Q: The target is the phenylalanine--tRNA ligase alpha subunit of Mycolicibacterium anyangense, or possibly one domain of it: MNLTAQENSLIDQSHPAALERMDAAALKDLQGQLRRARDKNFSQLRRQGAARVEAEGARGAAQPANEKRGEKVEVFDEALARVQERLDAIAD

The starting antibody Fv, numbered sequentially along each chain, is: VH: QVQLVESGGGVVQPGRSLRLSCAASGFTFGYGSIHWVRQAPGKGLEWVALIRFNADETYYADSVKGRFTISRDNSKNTVYLQVNTLRAEDTALYYCARYVVSDFGGVIVYFVYWGQGTLVTVSS VL: QSVLTQPPSVSAAPGQMVTISCSGSSSNSRRLRFSWYQHLPGTAPKLLIYDNNKRASGIPDRFSGSKSGTSVTLGITGLQTGDEADYYCGTRRSYLGPMVFGGGTKLTVL

Modelled complex:
Amino acid sequence: MNLTAQENSLIDQSHPAALERMDAAALKDLQGQLRRARDKNFSQLRRQGAARVEAEGARGAAQPANEKRGEKVEVFDEALARVQERLDAIAD
Amino acid sequence: QVQLVESGGGVVQPGRSLRLSCAASGFTFGYGSIHWVRQAPGKGLEWVALIRFNADETYYADSVKGRFTISRDNSKNTVYLQVNTLRAEDTALYYCARYVVSDFGGVIVYFVYWGQGTLVTVSS
Amino acid sequence: QSVLTQPPSVSAAPGQMVTISCSGSSSNSRRLRFSWYQHLPGTAPKLLIYDNNKRASGIPDRFSGSKSGTSVTLGITGLQTGDEADYYCGTRRSYLGPMVFGGGTKLTVL
């Protein structure tokens, strides 16, 4: 998996130690940046081939149709989960 | 097609070891996680261990810490569970399960695909 | 050892309805997202419901889920003899952490 320098910077900012230093506004800003990076890679994957990354969780697939998700999309989704977990903790 | 096939179970004496395998197809180990879950006879499901592929993070249930080790071999697309110092209470059907998360506007959802299991019987 | 409480068993006749409850013991349970699994003897567990109330792909709409506070409920209508199984609620302590299961509920269709 090949991340650009910008993508690596976003992922690095999403590690727990970095997130702990962020307030809610910074977390929401990082969340937006991560989503844009994820969505850009999702669109690029769609344009490059027959493969389409589905929102499997939103449709409740217990056994995904074996459609291959792009590696970058999955990495950004894990980063987004970390950010959301931190946002949830702050909202308490 | 995402498929998980467990193997390596068998009948062993207490104190012995086995290596369980979870052979995966339809995805690569760049992201997400594999979990091991077991069910002892007449009991419910018990989570045992996980490996998260992005950073090789591993976690274990207290009941198996220090005795079980989870690992992977990317060239074989396989996750292993080394089960050492086996006890009678480790007798169970061992499942591996793939776990993937997704963000949908701040709602974090996940889904799980299970293998069929491999049986470990610890008896003298 | 389970922090999720389910009734050990429920039963009803074919065609009837049952509900299966699952409750957490802490305030953190209000934020958790819950799943329901069907476990037929001799098979792999099968995801029925995720995200508290969303049906997994291929699951008929007679299976439903709901959540109120720290408690979630699986509903099954139009019971069939093939619905006889163990049912587990499950959740996670964090989005990327260990899975946590309830003790399971045995459904008998009489």

A: All structures and outcomes here are computed rather than measured, so real binding may differ.

Q: What does heavy V101S/D103G with light Y50F/Y95F do?

A: It is predicted to bind far worse. Heavy Asp103 gives up salt bridges to target Arg35 and Arg38, and heavy Val101 its packing on target Glu78. Light Tyr50 and Tyr95 lose hydroxyls that likely bond to target Gly57 and Asp88. With no reliable pose, the cause stays open.

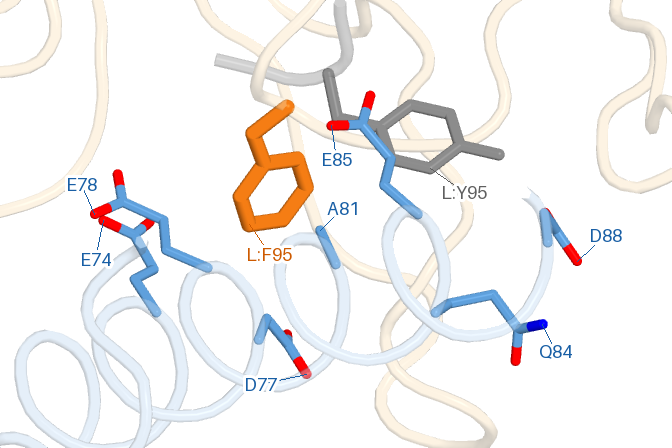
Light Y95F near target Ala81, Gln84, Glu85 and Asp88, with the old side chain gray, the new orange and the target blue. Dashes in these pictures mark polar contacts in a single prediction; the text counts only contacts that most of the models share.

Q: And heavy F111A with light Y95R?

A: Computed binding drops sharply, again without a dependable pose. Two rings disappear: heavy Phe111, which rests on target Gly57, and light Tyr95, which covers target Ala81, Gln84 and Glu85.

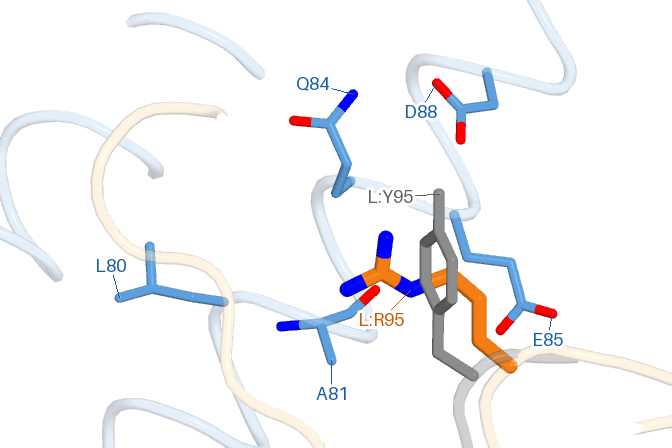
Light Y95R, overlaid on the earlier pose, near target Ala81, Gln84, Glu85 and Asp88.

Q: What about heavy D103L/I108F in CDR-H3?

A: This is predicted to boost binding and becomes the running best. Heavy Leu103 lacks the salt bridges but keeps backbone hydrogen bonds to target Arg38 and Asp77, so its charge seems dispensable. Heavy Phe108 adds target Leu80 to its contacts with Ala81 and Gln84. The pose shifts, and light Arg33 pairs with target Asp88.

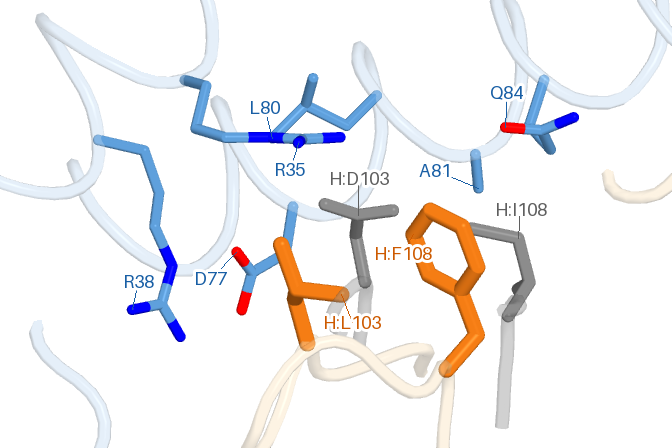
Heavy D103L/I108F with target Arg35, Arg38, Asp77, Leu80, Ala81 and Gln84.

Q: How does heavy Y31P/N54R/Y99L/L103Y compare with that?

A: Computed binding goes up, and all four substitutions carry forward. Heavy Tyr103 keeps the backbone bonds, hydrogen-bonds to target Arg35 and lies against Arg38, Asp77 and Leu80, plausibly because a polar-tipped ring suits this mixed patch. In CDR-H1, heavy Pro31 leaves target Met1 and covers Glu71, Glu74 and Val75. Heavy Arg54 moves from target His15 to Val75, while heavy 99 has no lasting contact either way.

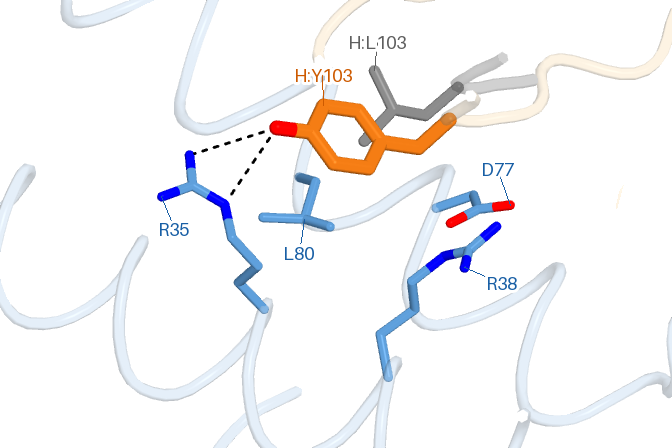
Heavy L103Y with target Arg35, Arg38, Asp77 and Leu80.

Q: What happens with light K54F/Y95K?

A: The mutant is predicted to bind much worse. Light Lys95 only grazes target Glu85, whereas tyrosine packs on both Ala81 and Glu85, suggesting that a complementary charge cannot replace the ring. Light 54 stays off the target. The pose moves, breaking heavy Gly32's backbone bond to target Glu78.

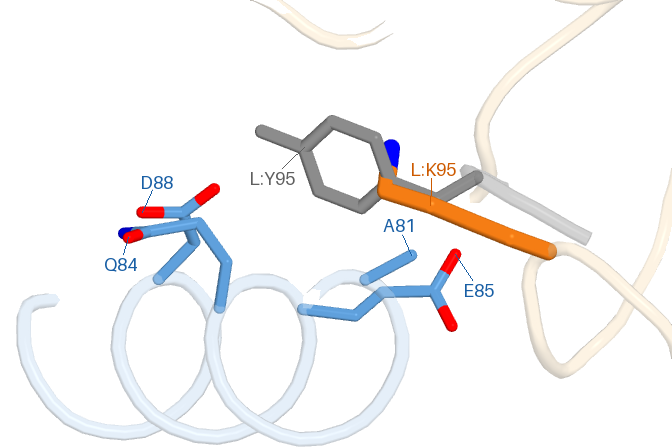
Light Y95K with target Ala81, Gln84, Glu85 and Asp88.

Q: And heavy R54V/F108W?

A: Computed binding falls steeply. Heavy Val54 loses the packing on target Val75, and heavy Trp108 keeps target Leu80 and Ala81 but loses Gln84. Its bulk may disturb the loop, since heavy Val101 also loses a backbone bond to target Arg69.

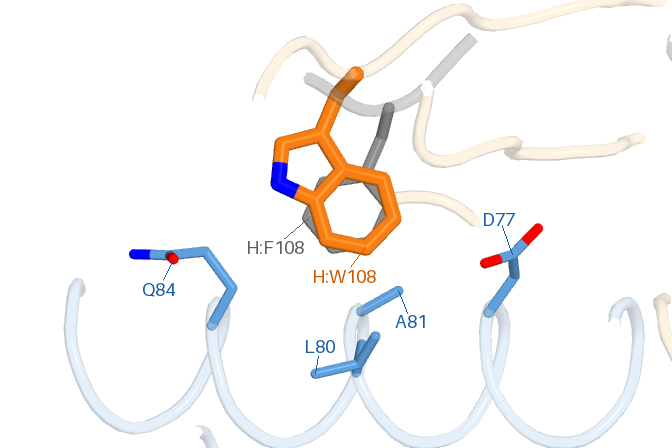
Heavy F108W with target Asp77, Leu80, Ala81 and Gln84.

Q: What of heavy G32H/F108W/Y113L with light K54I?

A: These are predicted to diminish binding. In a shifted pose, heavy Trp108 leaves target Leu80, Ala81 and Gln84 for Ala51. Heavy His32 bonds to target Glu74, but glycine's backbone bond to Glu78 is gone. Heavy 113 loses a faint touch on target Asn66, and light 54 remains uninvolved.

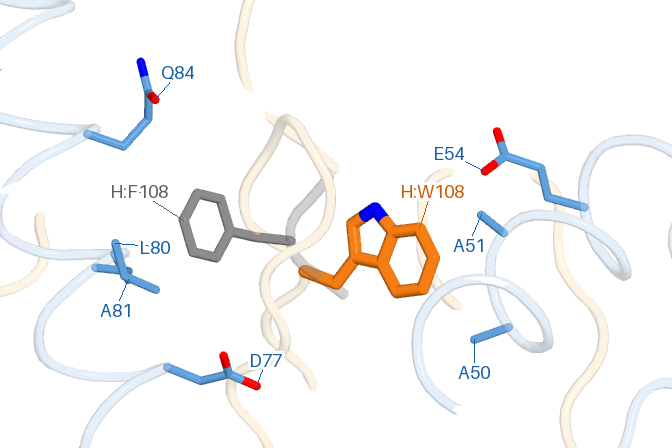
Heavy F108W with target Ala51, Leu80, Ala81 and Gln84.

Q: How does heavy S102M/F108I fare?

A: It is predicted to bind better and is the new running best. Heavy Met102 trades serine's hydrogen bond to target Arg69 for packing on Asn66 and Arg69, which a long, flexible side chain may suit. Heavy 108 reverts to isoleucine and touches only target Ala81, so a ring there appears unnecessary. Heavy Tyr103 gains a bond to target Gln31.

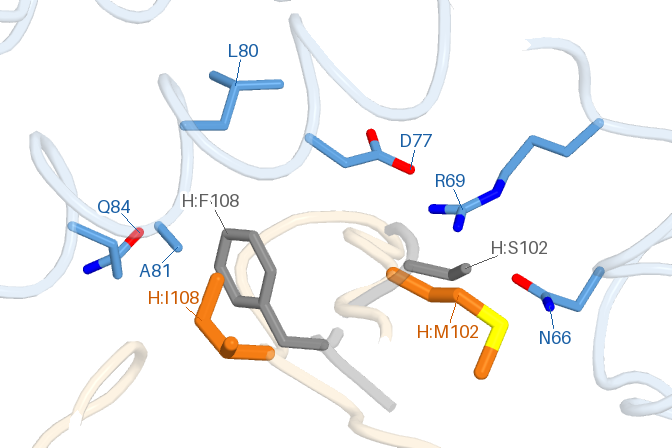
Heavy S102M/F108I with target Asn66, Arg69, Leu80, Ala81 and Gln84.

Q: What about heavy G32E/M102Q with light R30N/R31K?

A: Computed binding goes down. Heavy Glu32 loses the bond to target Glu78 and sits against Glu74, where like charges probably repel. Heavy Gln102 merely brushes target Arg69 and Asp77, and light Lys31 lacks arginine's salt bridge to target Asp88. Light 30 makes no stable contact before or after.

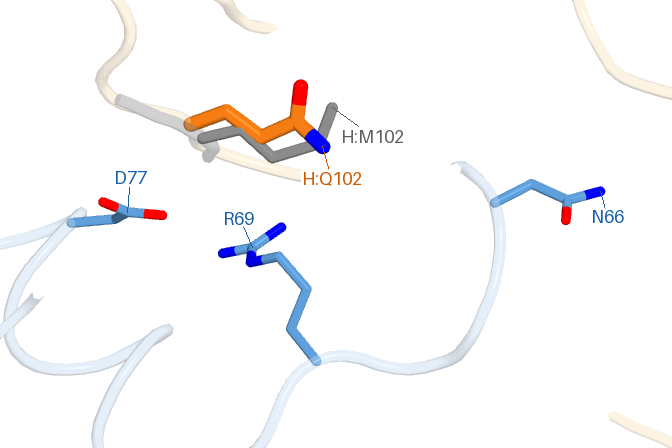
Heavy M102Q with target Asn66, Arg69 and Asp77.

Q: And heavy P31F/R54G/Y103D with light R31K?

A: The mutant is predicted to bind far worse. Heavy Asp103 restores a salt bridge to target Arg35 but loses tyrosine's bond to Gln31 and its packing on Arg35 and Asp77. Heavy Gly54 sheds several glancing contacts, light Lys31 switches from target Asp88 to Asp92, and heavy Phe31 adds target Glu78. These contacts do not clearly explain so large a drop.

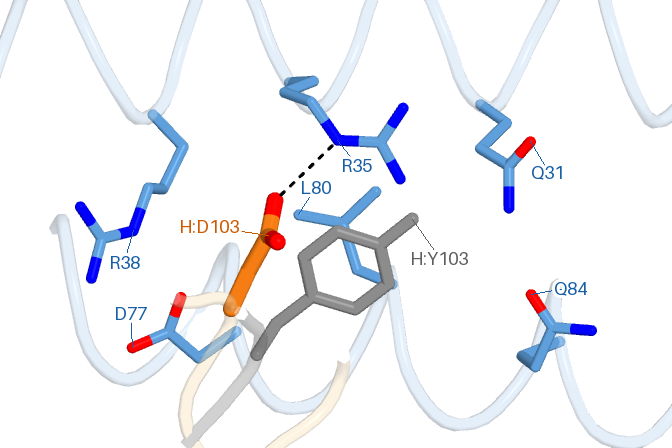
Heavy Y103D with target Gln31, Arg35, Arg38, Asp77 and Leu80.

Q: What does heavy G30R/P31F/V100N/Y110L do?

A: It is predicted to boost binding and takes over as the running best. Heavy Arg30 forms a salt bridge with target Glu71, where glycine hardly reaches. Heavy Phe31 spans target Glu71, Glu74, Val75 and Glu78, and heavy Asn100 turns valine's faint contact with target Asn66 into a hydrogen bond. Heavy 110 stays clear of the target. Phenylalanine at heavy 31 thus appears in both a gain and a loss, so its partners seem to matter.

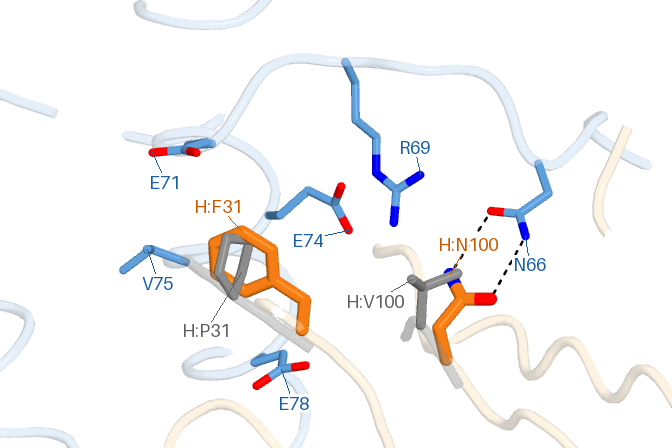
Heavy P31F/V100N with target Asn66, Glu71, Glu74, Val75 and Glu78.

Q: How about heavy G32V with light R55P?

A: Computed binding goes down a long way. Heavy Val32 loses the backbone bond to target Glu78, as histidine and glutamate do, suggesting little room for a side chain. The pose shifts, and neighbouring heavy Arg30 loses its salt bridge. Light Pro55 gives up only a slight touch on target Gln63.

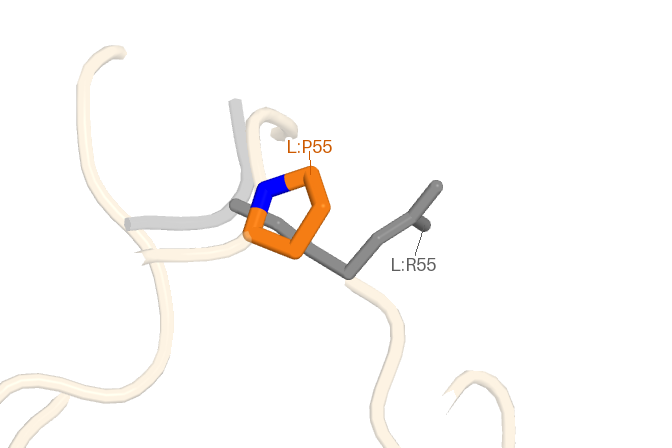
Light R55P, with the old binder overlaid on the new pose and no target residue close enough to draw.

Q: And heavy F31W with light R33G/S94E/L96I?

A: This is predicted to diminish binding greatly, and the antibody docks differently. Heavy Trp31 leaves target Glu74 and Glu78 and reaches the target's N-terminus. Light Gly33 forfeits the salt bridge to target Asp88. Light Glu94 leaves target Glu85, perhaps repelled, and both it and light Ile96 now meet target Pro16 and Arg82.

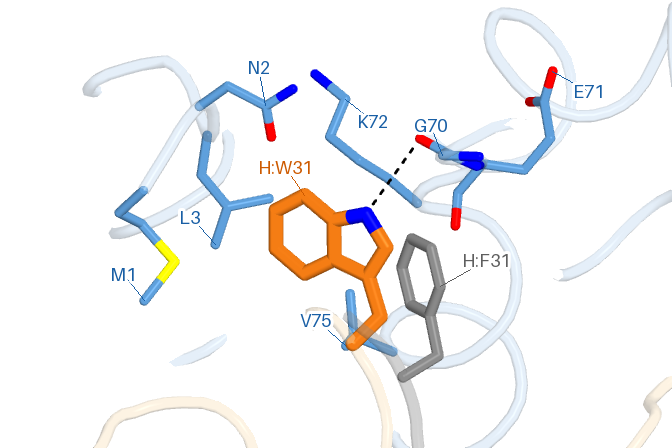
Heavy F31W, with the old binder overlaid on the new pose, near target Met1, Leu3, Glu71 and Val75.

Q: What happens with heavy F111Q and light R55H?

A: Much worse binding is predicted, in a different pose. Heavy Phe111 packs on target Ala65 and Asn66, while glutamine holds no contact. Light Arg55 only skims target Gln63 before histidine loses it, so the missing ring is the likelier cause.

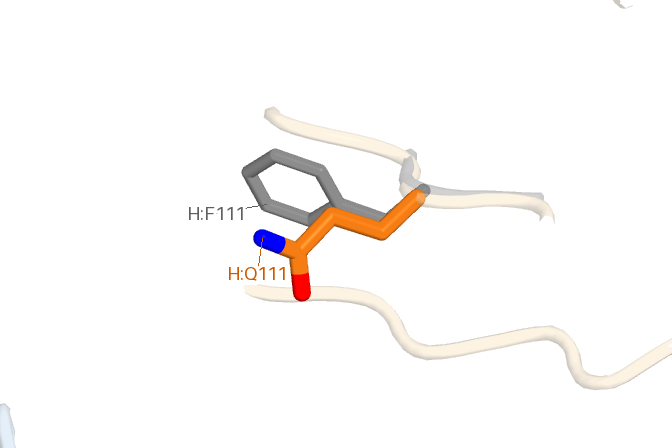
Heavy F111Q, with the old binder overlaid on the new pose and no target residue close enough to draw.

Q: What about light R33H/L96Y?

A: Computed binding goes down. Light His33, shorter and mostly neutral, loses arginine's salt bridge to target Asp88 and most of its contact with Glu85. Light Tyr96 adds a hydrogen bond to leucine's packing on target Glu78, apparently too little to compensate.

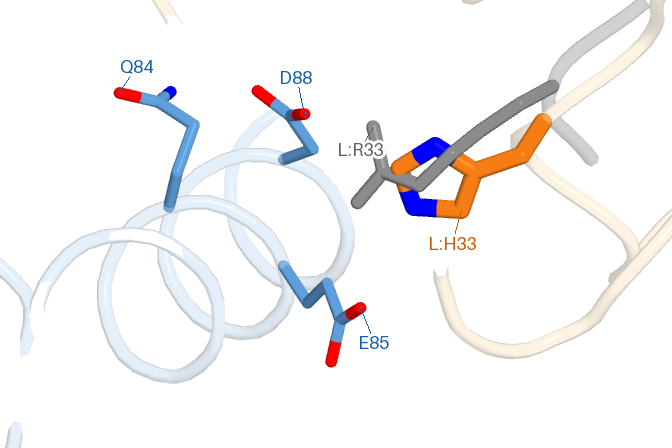
Light R33H with target Gln84, Glu85 and Asp88.

Q: Which design is best overall?

A: The one with heavy G30R/Y31F/N54R/Y99L/V100N/S102M/D103Y/Y110L relative to the start and an unchanged light chain, predicted to bind far better in a confidently modelled pose: VH: QVQLVESGGGVVQPGRSLRLSCAASGFTFRFGSIHWVRQAPGKGLEWVALIRFRADETYYADSVKGRFTISRDNSKNTVYLQVNTLRAEDTALYYCARLNVMYFGGVIVLFVYWGQGTLVTVSS VL: QSVLTQPPSVSAAPGQMVTISCSGSSSNSRRLRFSWYQHLPGTAPKLLIYDNNKRASGIPDRFSGSKSGTSVTLGITGLQTGDEADYYCGTRRSYLGPMVFGGGTKLTVL

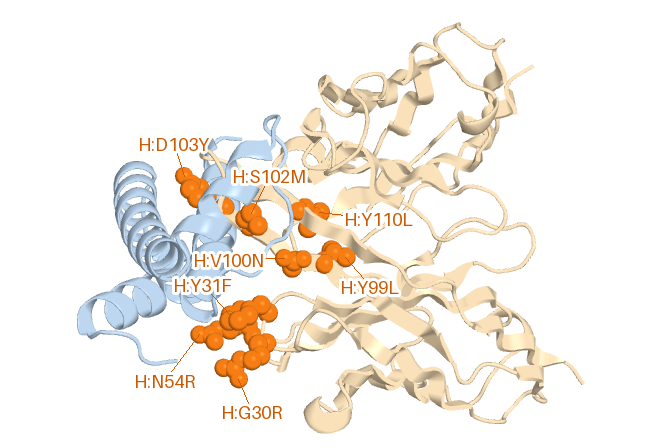
The final complex, with the target pale blue, the binder pale orange and side chains differing from the start as orange spheres.

Q: What does this target want from a binder?

A: Every mutant combines substitutions, so single-position lessons are inferences. Along the target's acidic stretch from Glu71 to Asp92, the predictions favor arginines at heavy 30, light 31 and light 33, pairing with target Glu71, Asp92 and Asp88. Between them they favor packing from heavy Phe31, heavy Ile108 and light Tyr95, with heavy Gly32 bonding to target Glu78 through its backbone.

They also favor heavy Tyr103 across target Arg35, Arg38, Asp77 and Leu80. On the target loop from Pro64 to Arg69, they favor hydrophobic heavy Met102 and Phe111, with heavy Asn100 as a hydrogen-bond partner.

They disfavor side chains at heavy 32, tryptophan at heavy 31 or 108, losing the ring at heavy 111, replacing light Tyr95 or the contacting arginines, and placing acids beside the target's glutamates.